# Refining a nanobody against a YCII-related protein

The starting design was a 119-residue nanobody, modelled with its CDR3 loop lying across the helices and strands of a YCII-related domain-containing protein from Larkinella.

Target: MPTDFLVLFREPDGRTEPHDPVFAQQHQQHWQEWFSKYGQLGKLAGGQALTLEGRVLRRAEEPAEPGPHRVGTEIVGGYLLLKATDLEEATAIIRECPIFEAGGYAEIRPVMSRGNQ

Starting nanobody: QVQLQESGGGLVQAGGSLRLSCAASGSTSNIVAMGWYRQAPGKLRELVAAISDGGSTKYADSVKGRFTISRDNAKNTVYLQMNSLKAEDTAVYYCNAKARQWLYDVDYWGQGTQVTVSS

Predicted structure:
């Protein structure tokens, strides 16, 4: 039975650096190919890229800080919900994705099963 | 498509000030950052300042304390206030907008505006 995995794509906050348009086109092509492959295999259950707007709430009684949350120079740029039989398969699927081409990486976490509700 | 229109460049004496403006039009909903780059003759284009749609800023070390970037989100316009100008600031200044596609940005560029700082 497939299990759900949350994939967090972490990337440098390089949105201020210029991007080579040839690289950008090739990178988007690689994403399209990866999505097509694993979408057809039924492994992709959703996901979105995130904007640079946000709020960080550290304590309920304090004002929100502007987001996104940064750890050093890194941010979470997007997420994906992945269907896989286990963490080893989820890792193999993500190893093929293009996030690594531009200095990004992925954190893969199993989603807890629903309770007996 | 995003179109960028710069204004405000020109000739200025060293120590003087200029304010650059850049208005974005077209498909602006995916713009996540705007900024200014500059290119002097024989040099590579370099970042001057950038501002995200959330208001975070970044500056090149060479302009910190002298230049200020700001954004009017209602007008899709960014400004670069340039104070204490030096001859080394002479360059063509390009407005840049970054439009987010899946986990990577596409850059759009203005045609550039000349800034010349005379002694």
């Amino acid at each position: 039975m497939p299990t759900d995995f949350l994939v967090l794509f972490r990337e440098p906050d390089g949105r201020t650096e210029p991007h080579d348009p040839v690289f950008a086109q090739q990178h988007q092509q690689h994403w399209q190919e990866w999505f097509s492959k694993y979408g057809q295999l039924g492994k992709l259950a959703g996901g979105q890229a995130l904007t640079l707007e946000g709020r960080v709430l550290r304590r309920a009684e304090e004002p929100a800080e502007p987001g996104p949350h940064r750890v050093g120079t890194e941010i979470v740029g997007g997420y994906l919900l992945l269907k896989a039989t286990d963490l080893e398969e989820a890792t193999a699927i993500i190893r093929e994705c293009p996030i690594f081409e531009a200095g990004g990486y992925a954190e893969i976490r199993p989603v807890m099963s629903r309770g007996n509700q | 498509q995003v179109q960028l229109q710069e204004s405000g460049g020109g000739l200025v004496q060293a120590g003087g000030s200029l304010r650059l403006s850049c208005a974005a039009s077209g498909s602006t909903s995916n713009i996540v950052a705007m900024g200014w780059y500059r290119q002097a003759p024989g040099k590579l284009r370099e970042l001057v300042a950038a501002i995200s749609d959330g208001g975070s800023t970044k500056y090149a070390d060479s302009v910190k304390g002298r230049f200020t970037i700001s954004r009017d989100n209602a007008k899709n316009t960014v400004y670069l206030q340039m104070n204490s100008l030096k001859a080394e600031d002479t360059a063509v200044y390009y407005c840049n907008a970054k439009a987010r596609q899946w986990l990577y940005d596409v850059d759009y560029w203005g045609q550039g505006t000349q800034v010349t700082v005379s002694s």

Numbering runs sequentially along each chain, not by an antibody scheme. The nanobody's Trp102 and Leu103 covered a hydrophobic patch around target Phe9 and Trp31, while its Arg100 formed a salt bridge with target Glu11. Other CDR3 and framework residues met the target's Arg15–His19 loop, and CDR2 touched the edge of the site.

All structures and outcomes here are a model's predictions, plausible but unconfirmed by experiment. Each candidate was compared with the template, the best design up to that point.

## CDR3 at the hydrophobic patch

The first candidate had lysine in place of Arg100 and phenylalanine in place of Leu103. The arginine had paired with target Glu11 and hydrogen-bonded to the backbone of target Leu50 and Gly77; the leucine had touched target Phe9, Trp31, Ala49 and Gly77. This candidate was predicted to bind worse and had no reliable pose. Lysine offers fewer hydrogen bonds and phenylalanine needs more room, so either could have been responsible.

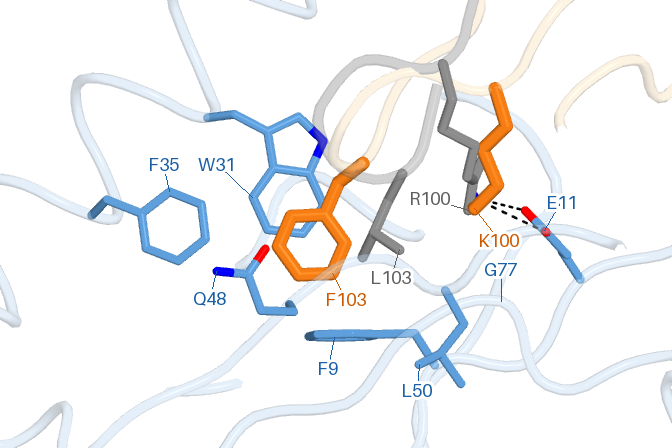
Lysine at 100 and phenylalanine at 103 near target Phe9, Glu11 and Trp31, with old side chains gray, new ones orange and target residues blue. Here and below, any dashes link polar atoms that lie close in one sampled model; the text goes by what most predictions agree on, which may be fewer bonds.

Next came glutamate alone in place of Leu103, on that same nonpolar surface. The result was a predicted loss, with no dependable placement on the target. Burying a charge against aromatic rings probably cost too much.

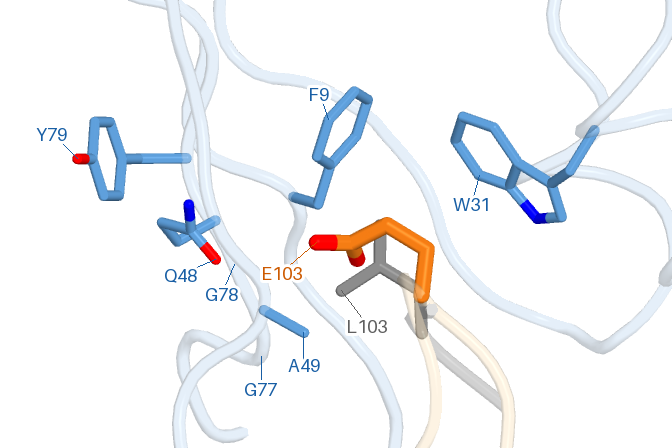
Glutamate in place of Leu103, near target Phe9, Trp31 and Ala49.

Lysine in place of Leu103 was then combined with glutamate in place of Asp107, which had hydrogen-bonded to target His19 and touched target Pro18. The pair was expected to hurt, and its pose was uncertain. A positive charge may have suited the patch as poorly as a negative one, although the glutamate could have contributed.

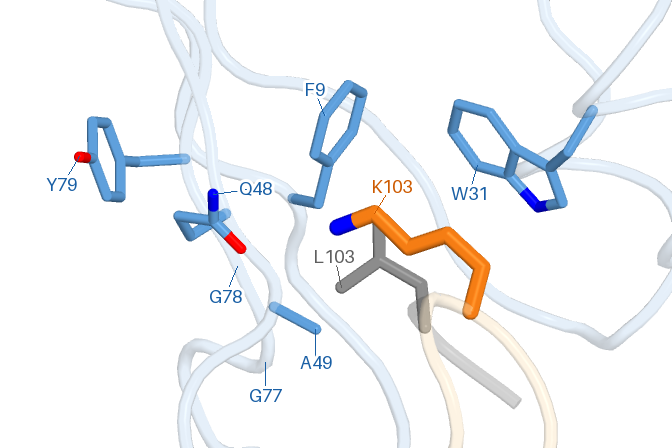
Lysine in place of Leu103, near target Phe9, Trp31 and Gly77.

## CDR2 and the base of CDR3

In CDR2, one candidate carried arginine in place of Ser56, which had hydrogen-bonded to target Arg70. It was predicted to bind better and became the template. The arginine formed a salt bridge with target Asp13, lay against target Pro68 and hydrogen-bonded to that proline's backbone. Its longer reach apparently outweighed the like charge of nearby target Arg70.

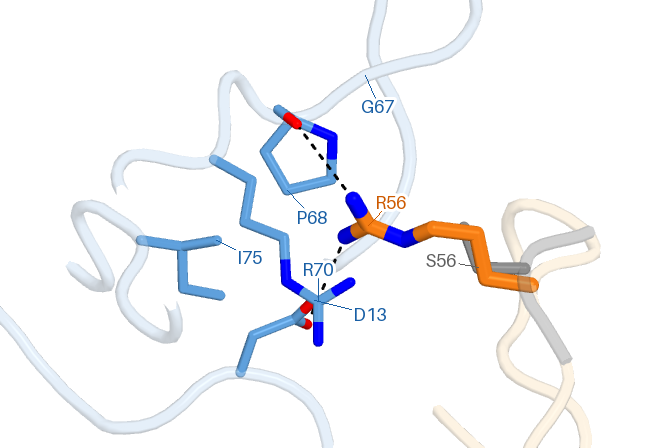
Arginine in place of Ser56, with target Asp13, Pro68 and Arg70.

Proline in place of Lys98 changed the base of CDR3, where the lysine had rested on target Thr16. This brought a large predicted gain and was carried forward. The nanobody shifted: Pro98 met target His19, Tyr104 lay against target Gln28 and Trp31, and Asp107 reached target Pro21, while framework contacts with target Thr16 disappeared. Proline restricts the backbone, so it may have held CDR3 in a better-fitting shape.

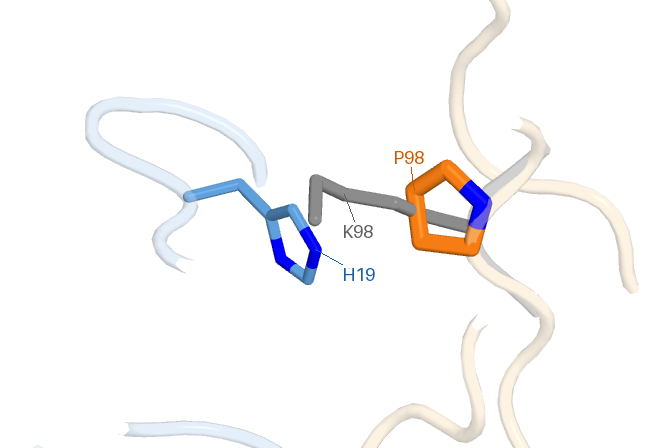
Proline in place of Lys98 beside target His19, with the old binder laid onto the new pose.

## CDR3 along the target's helix and loop

Alanine in place of Pro98 was tried with glutamine in place of Tyr104. The proline had touched target His19, and the tyrosine target Gln28 and Trp31. Predicted binding was far worse, and no convincing pose emerged. A backbone restraint and an aromatic ring had gone together, so their effects could not be separated.

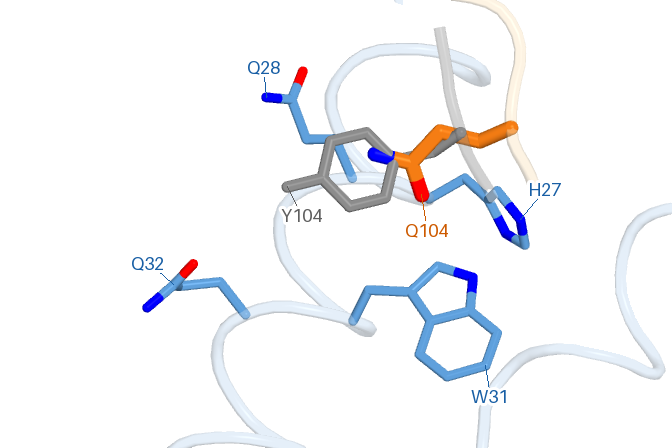
Glutamine in place of Tyr104, near target His27, Gln28 and Trp31.

Another candidate put alanine in place of Asp107, which had hydrogen-bonded to target His19 and touched target Pro21. The substitution was predicted to be very harmful. Alanine made no lasting contact, and Leu103 left target Ala49, although several nanobody residues gained contact with target Pro18. A methyl group was probably too small to engage the loop.

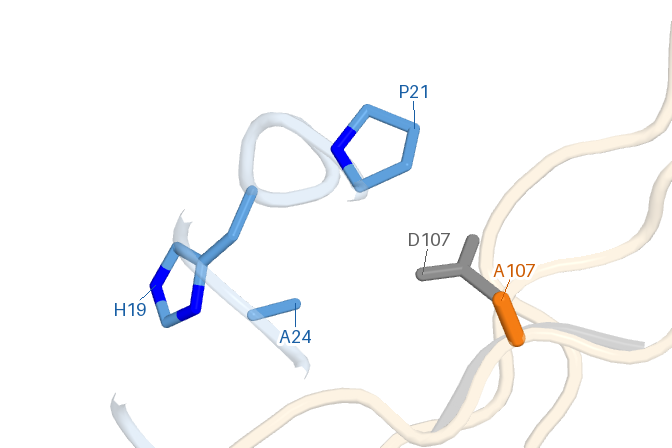
Alanine in place of Asp107, near target His19, Pro21 and Ala24.

Tyrosine was then placed at two positions, in place of Asp105 and Asp107. The former had only grazed the target, whereas the latter had engaged target His19 and Pro21. Together they were predicted to be helpful, giving a new template. Tyr105 rested on target Pro18 and His19, while Tyr107 hydrogen-bonded to the His19 backbone and covered target Asp20, Pro21 and Ala24. Arg56 now paired with target Glu17 and bonded to the backbone of target Thr16. Broad rings plausibly suited this proline-bearing surface, but neither could be credited alone.

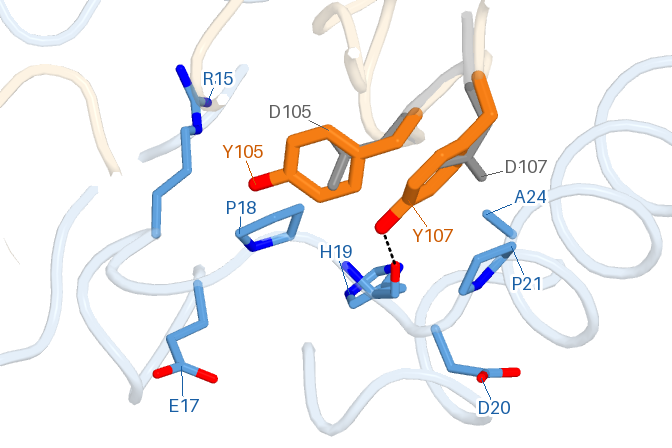
Tyrosines in place of Asp105 and Asp107, with target Pro18, His19, Pro21 and Ala24.

## The aromatic residues of CDR3 and their surroundings

Methionine in place of Trp102 accompanied phenylalanine in place of Tyr105. The tryptophan had spanned target Phe9, Trp31, Phe35, Gln48 and Ala49, and the tyrosine had touched target Pro18 and His19. A large predicted loss followed, without a trustworthy pose. Losing the broad indole ring seemed the likelier cause, though the pairing left this unproven.

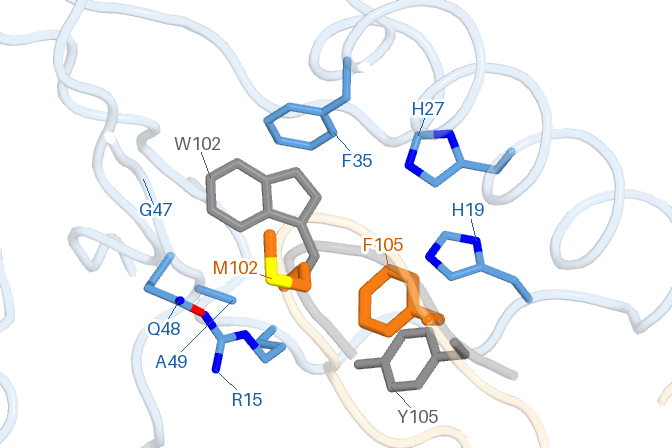
Methionine at 102 and phenylalanine at 105, with target His19, Phe35 and Ala49.

Tyrosine in place of Trp102 put a different aromatic residue on that same patch. It was predicted to bind much worse, and the model could not place it with confidence. Aromatic character was apparently insufficient without tryptophan's size and shape.

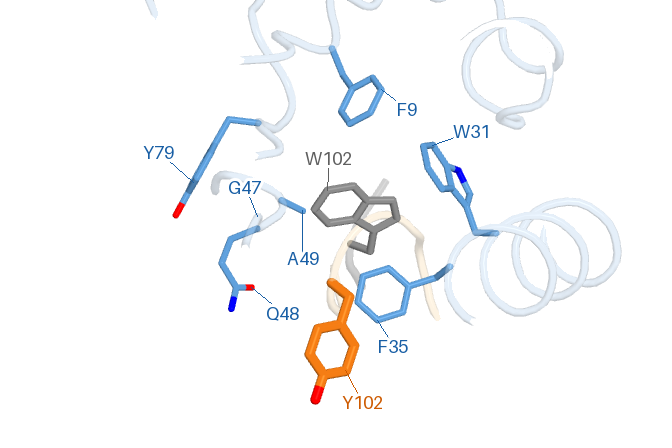
Tyrosine in place of Trp102, near target Phe9, Trp31 and Phe35.

Glutamate in place of Tyr105 removed the ring lying on target Pro18 and His19. This was predicted to be harmless but no better, so the template stayed. Glutamate still touched Pro18 and hydrogen-bonded to both the side chain and backbone of His19. These bonds may have compensated for the ring.

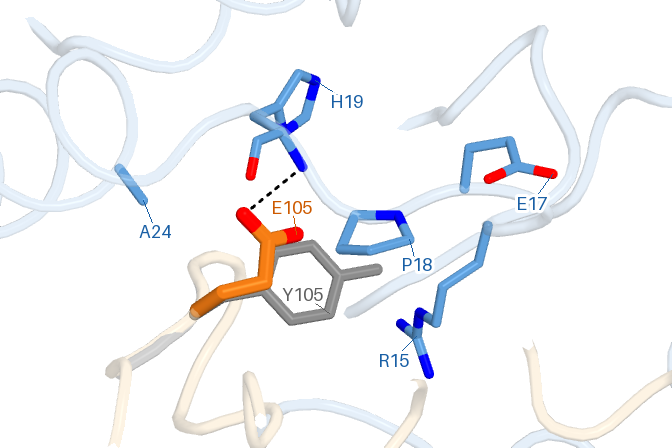
Glutamate in place of Tyr105, beside target Pro18 and His19.

One candidate joined phenylalanine in place of Arg56 with lysine in place of Tyr107. The arginine had bonded to target Thr16 and Glu17, and the tyrosine had lain along target His19 to Pro21 and Ala24. The combination was expected to hurt badly, and its position on the target was unresolved. Giving up the salt bridge, the ring or both could have explained this.

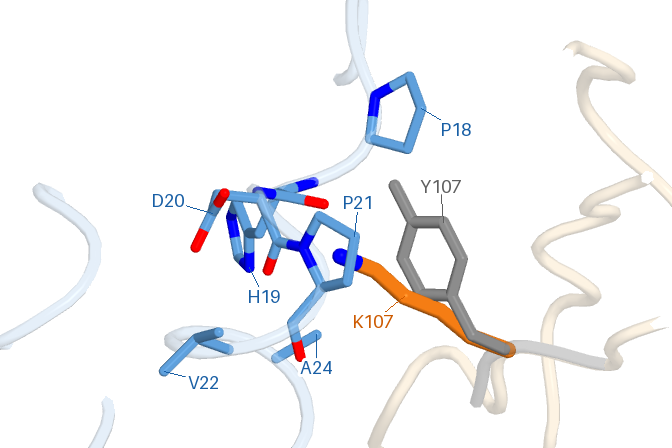
Lysine in place of Tyr107 near target His19, Asp20 and Pro21, with the variant laid onto the earlier design's pose.

Asparagine in place of Tyr104 altered the side chain facing target Gln28 and Trp31. Predicted binding fell sharply, leaving no reliable pose. As may also have been true of glutamine, a small polar amide probably could not cover the helix as the ring had.

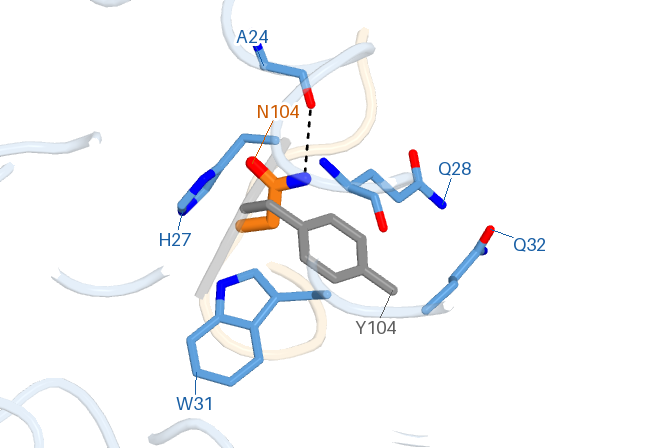
Asparagine in place of Tyr104, near target Gln28 and Trp31.

Serine in place of Arg56 was paired with tryptophan in place of Tyr107, changing the residues that had held target Glu17 and the surface around target Pro21. This candidate was predicted to bind far worse and had no well-defined pose. Serine could not form the salt bridge, and tryptophan may have been too bulky, but neither effect was isolated.

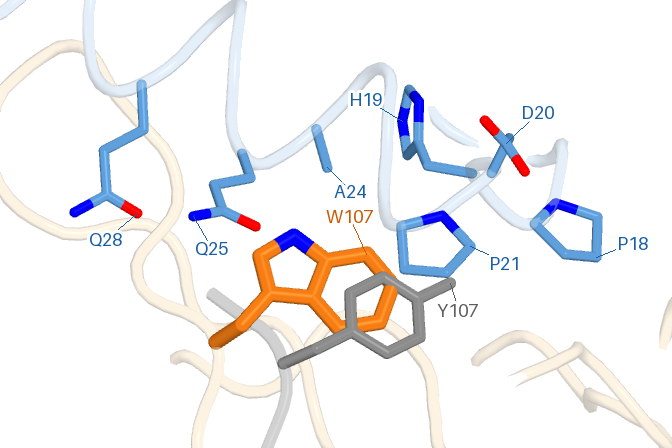
Tryptophan in place of Tyr107, near target His19, Pro21 and Ala24.

Lysine in place of Tyr105 and phenylalanine in place of Tyr107 changed both residues lining target Pro18 to Pro21. The outcome was a predicted loss. Lysine touched target His19 but not Pro18; phenylalanine kept similar packing but lacked the hydrogen bond to the His19 backbone. Arg56 also lost its salt bridge. New contacts with target Arg15 apparently did not make up the difference.

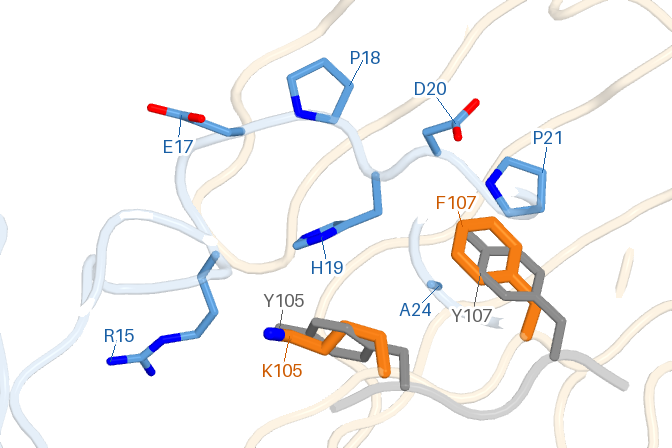
Lysine at 105 and phenylalanine at 107, with target Pro18, His19 and Pro21.

Threonine in place of Trp102 returned to the contact with target Phe9, Trp31 and Phe35. It was predicted to be severely harmful, and no credible pose was found. So short a side chain presumably left much of the patch uncovered.

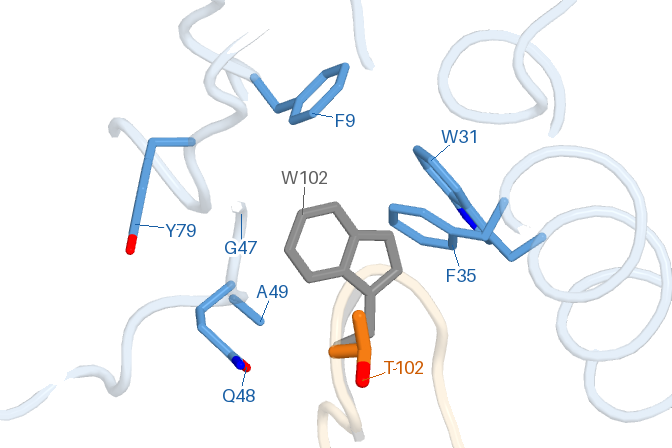
Threonine in place of Trp102, near target Phe9, Trp31 and Phe35.

Threonine was also tried in place of Tyr105, the neighbour of target Pro18 and His19. Here the predicted loss was large. Threonine merely brushed target Ala24, while Arg56 lost target Glu17 and Tyr107 lost target Asp20. Unlike tyrosine or glutamate, it seemed too short to reach the loop.

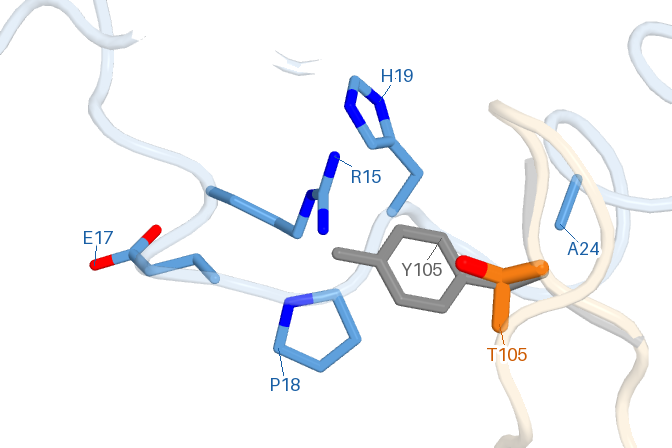
Threonine in place of Tyr105, with target Pro18, His19 and Ala24.

## The interface as a whole

The best design carried arginine in place of Ser56, proline in place of Lys98, and tyrosines in place of Asp105 and Asp107. It was predicted to bind far better than the starting nanobody, with a confidently modelled interface.

Best nanobody: QVQLQESGGGLVQAGGSLRLSCAASGSTSNIVAMGWYRQAPGKLRELVAAISDGGRTKYADSVKGRFTISRDNAKNTVYLQMNSLKAEDTAVYYCNAPARQWLYYVYYWGQGTQVTVSS

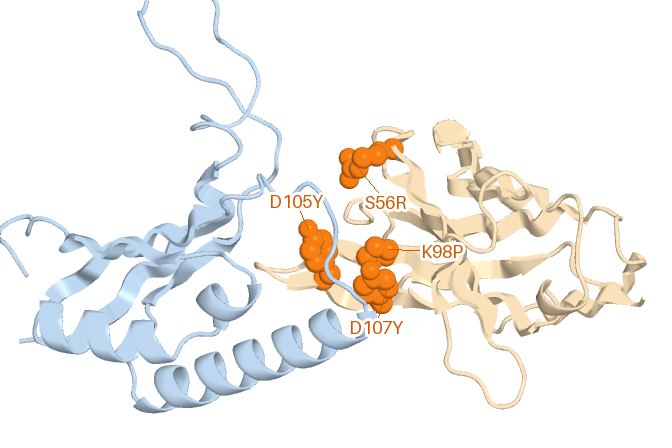
The final complex, with the target pale blue, the nanobody pale orange and the side chains that differ from the start as orange spheres.

The predictions favored a hydrophobic core of nanobody Trp102, Leu103 and Tyr104 around target Phe9, Trp31 and Phe35, with proline at 98 probably shaping CDR3. Nanobody Arg100 kept its salt bridge to target Glu11, though it was never varied alone. Along the target's loop, the predictions favored arginine at 56 to reach Glu17, tyrosine or glutamate at 105 to engage Pro18 and His19, and tyrosine at 107 to combine packing with a backbone hydrogen bond. They argued against smaller residues at 102, charge at 103, small amides at 104, and side chains too short to reach the loop from 105 or 107.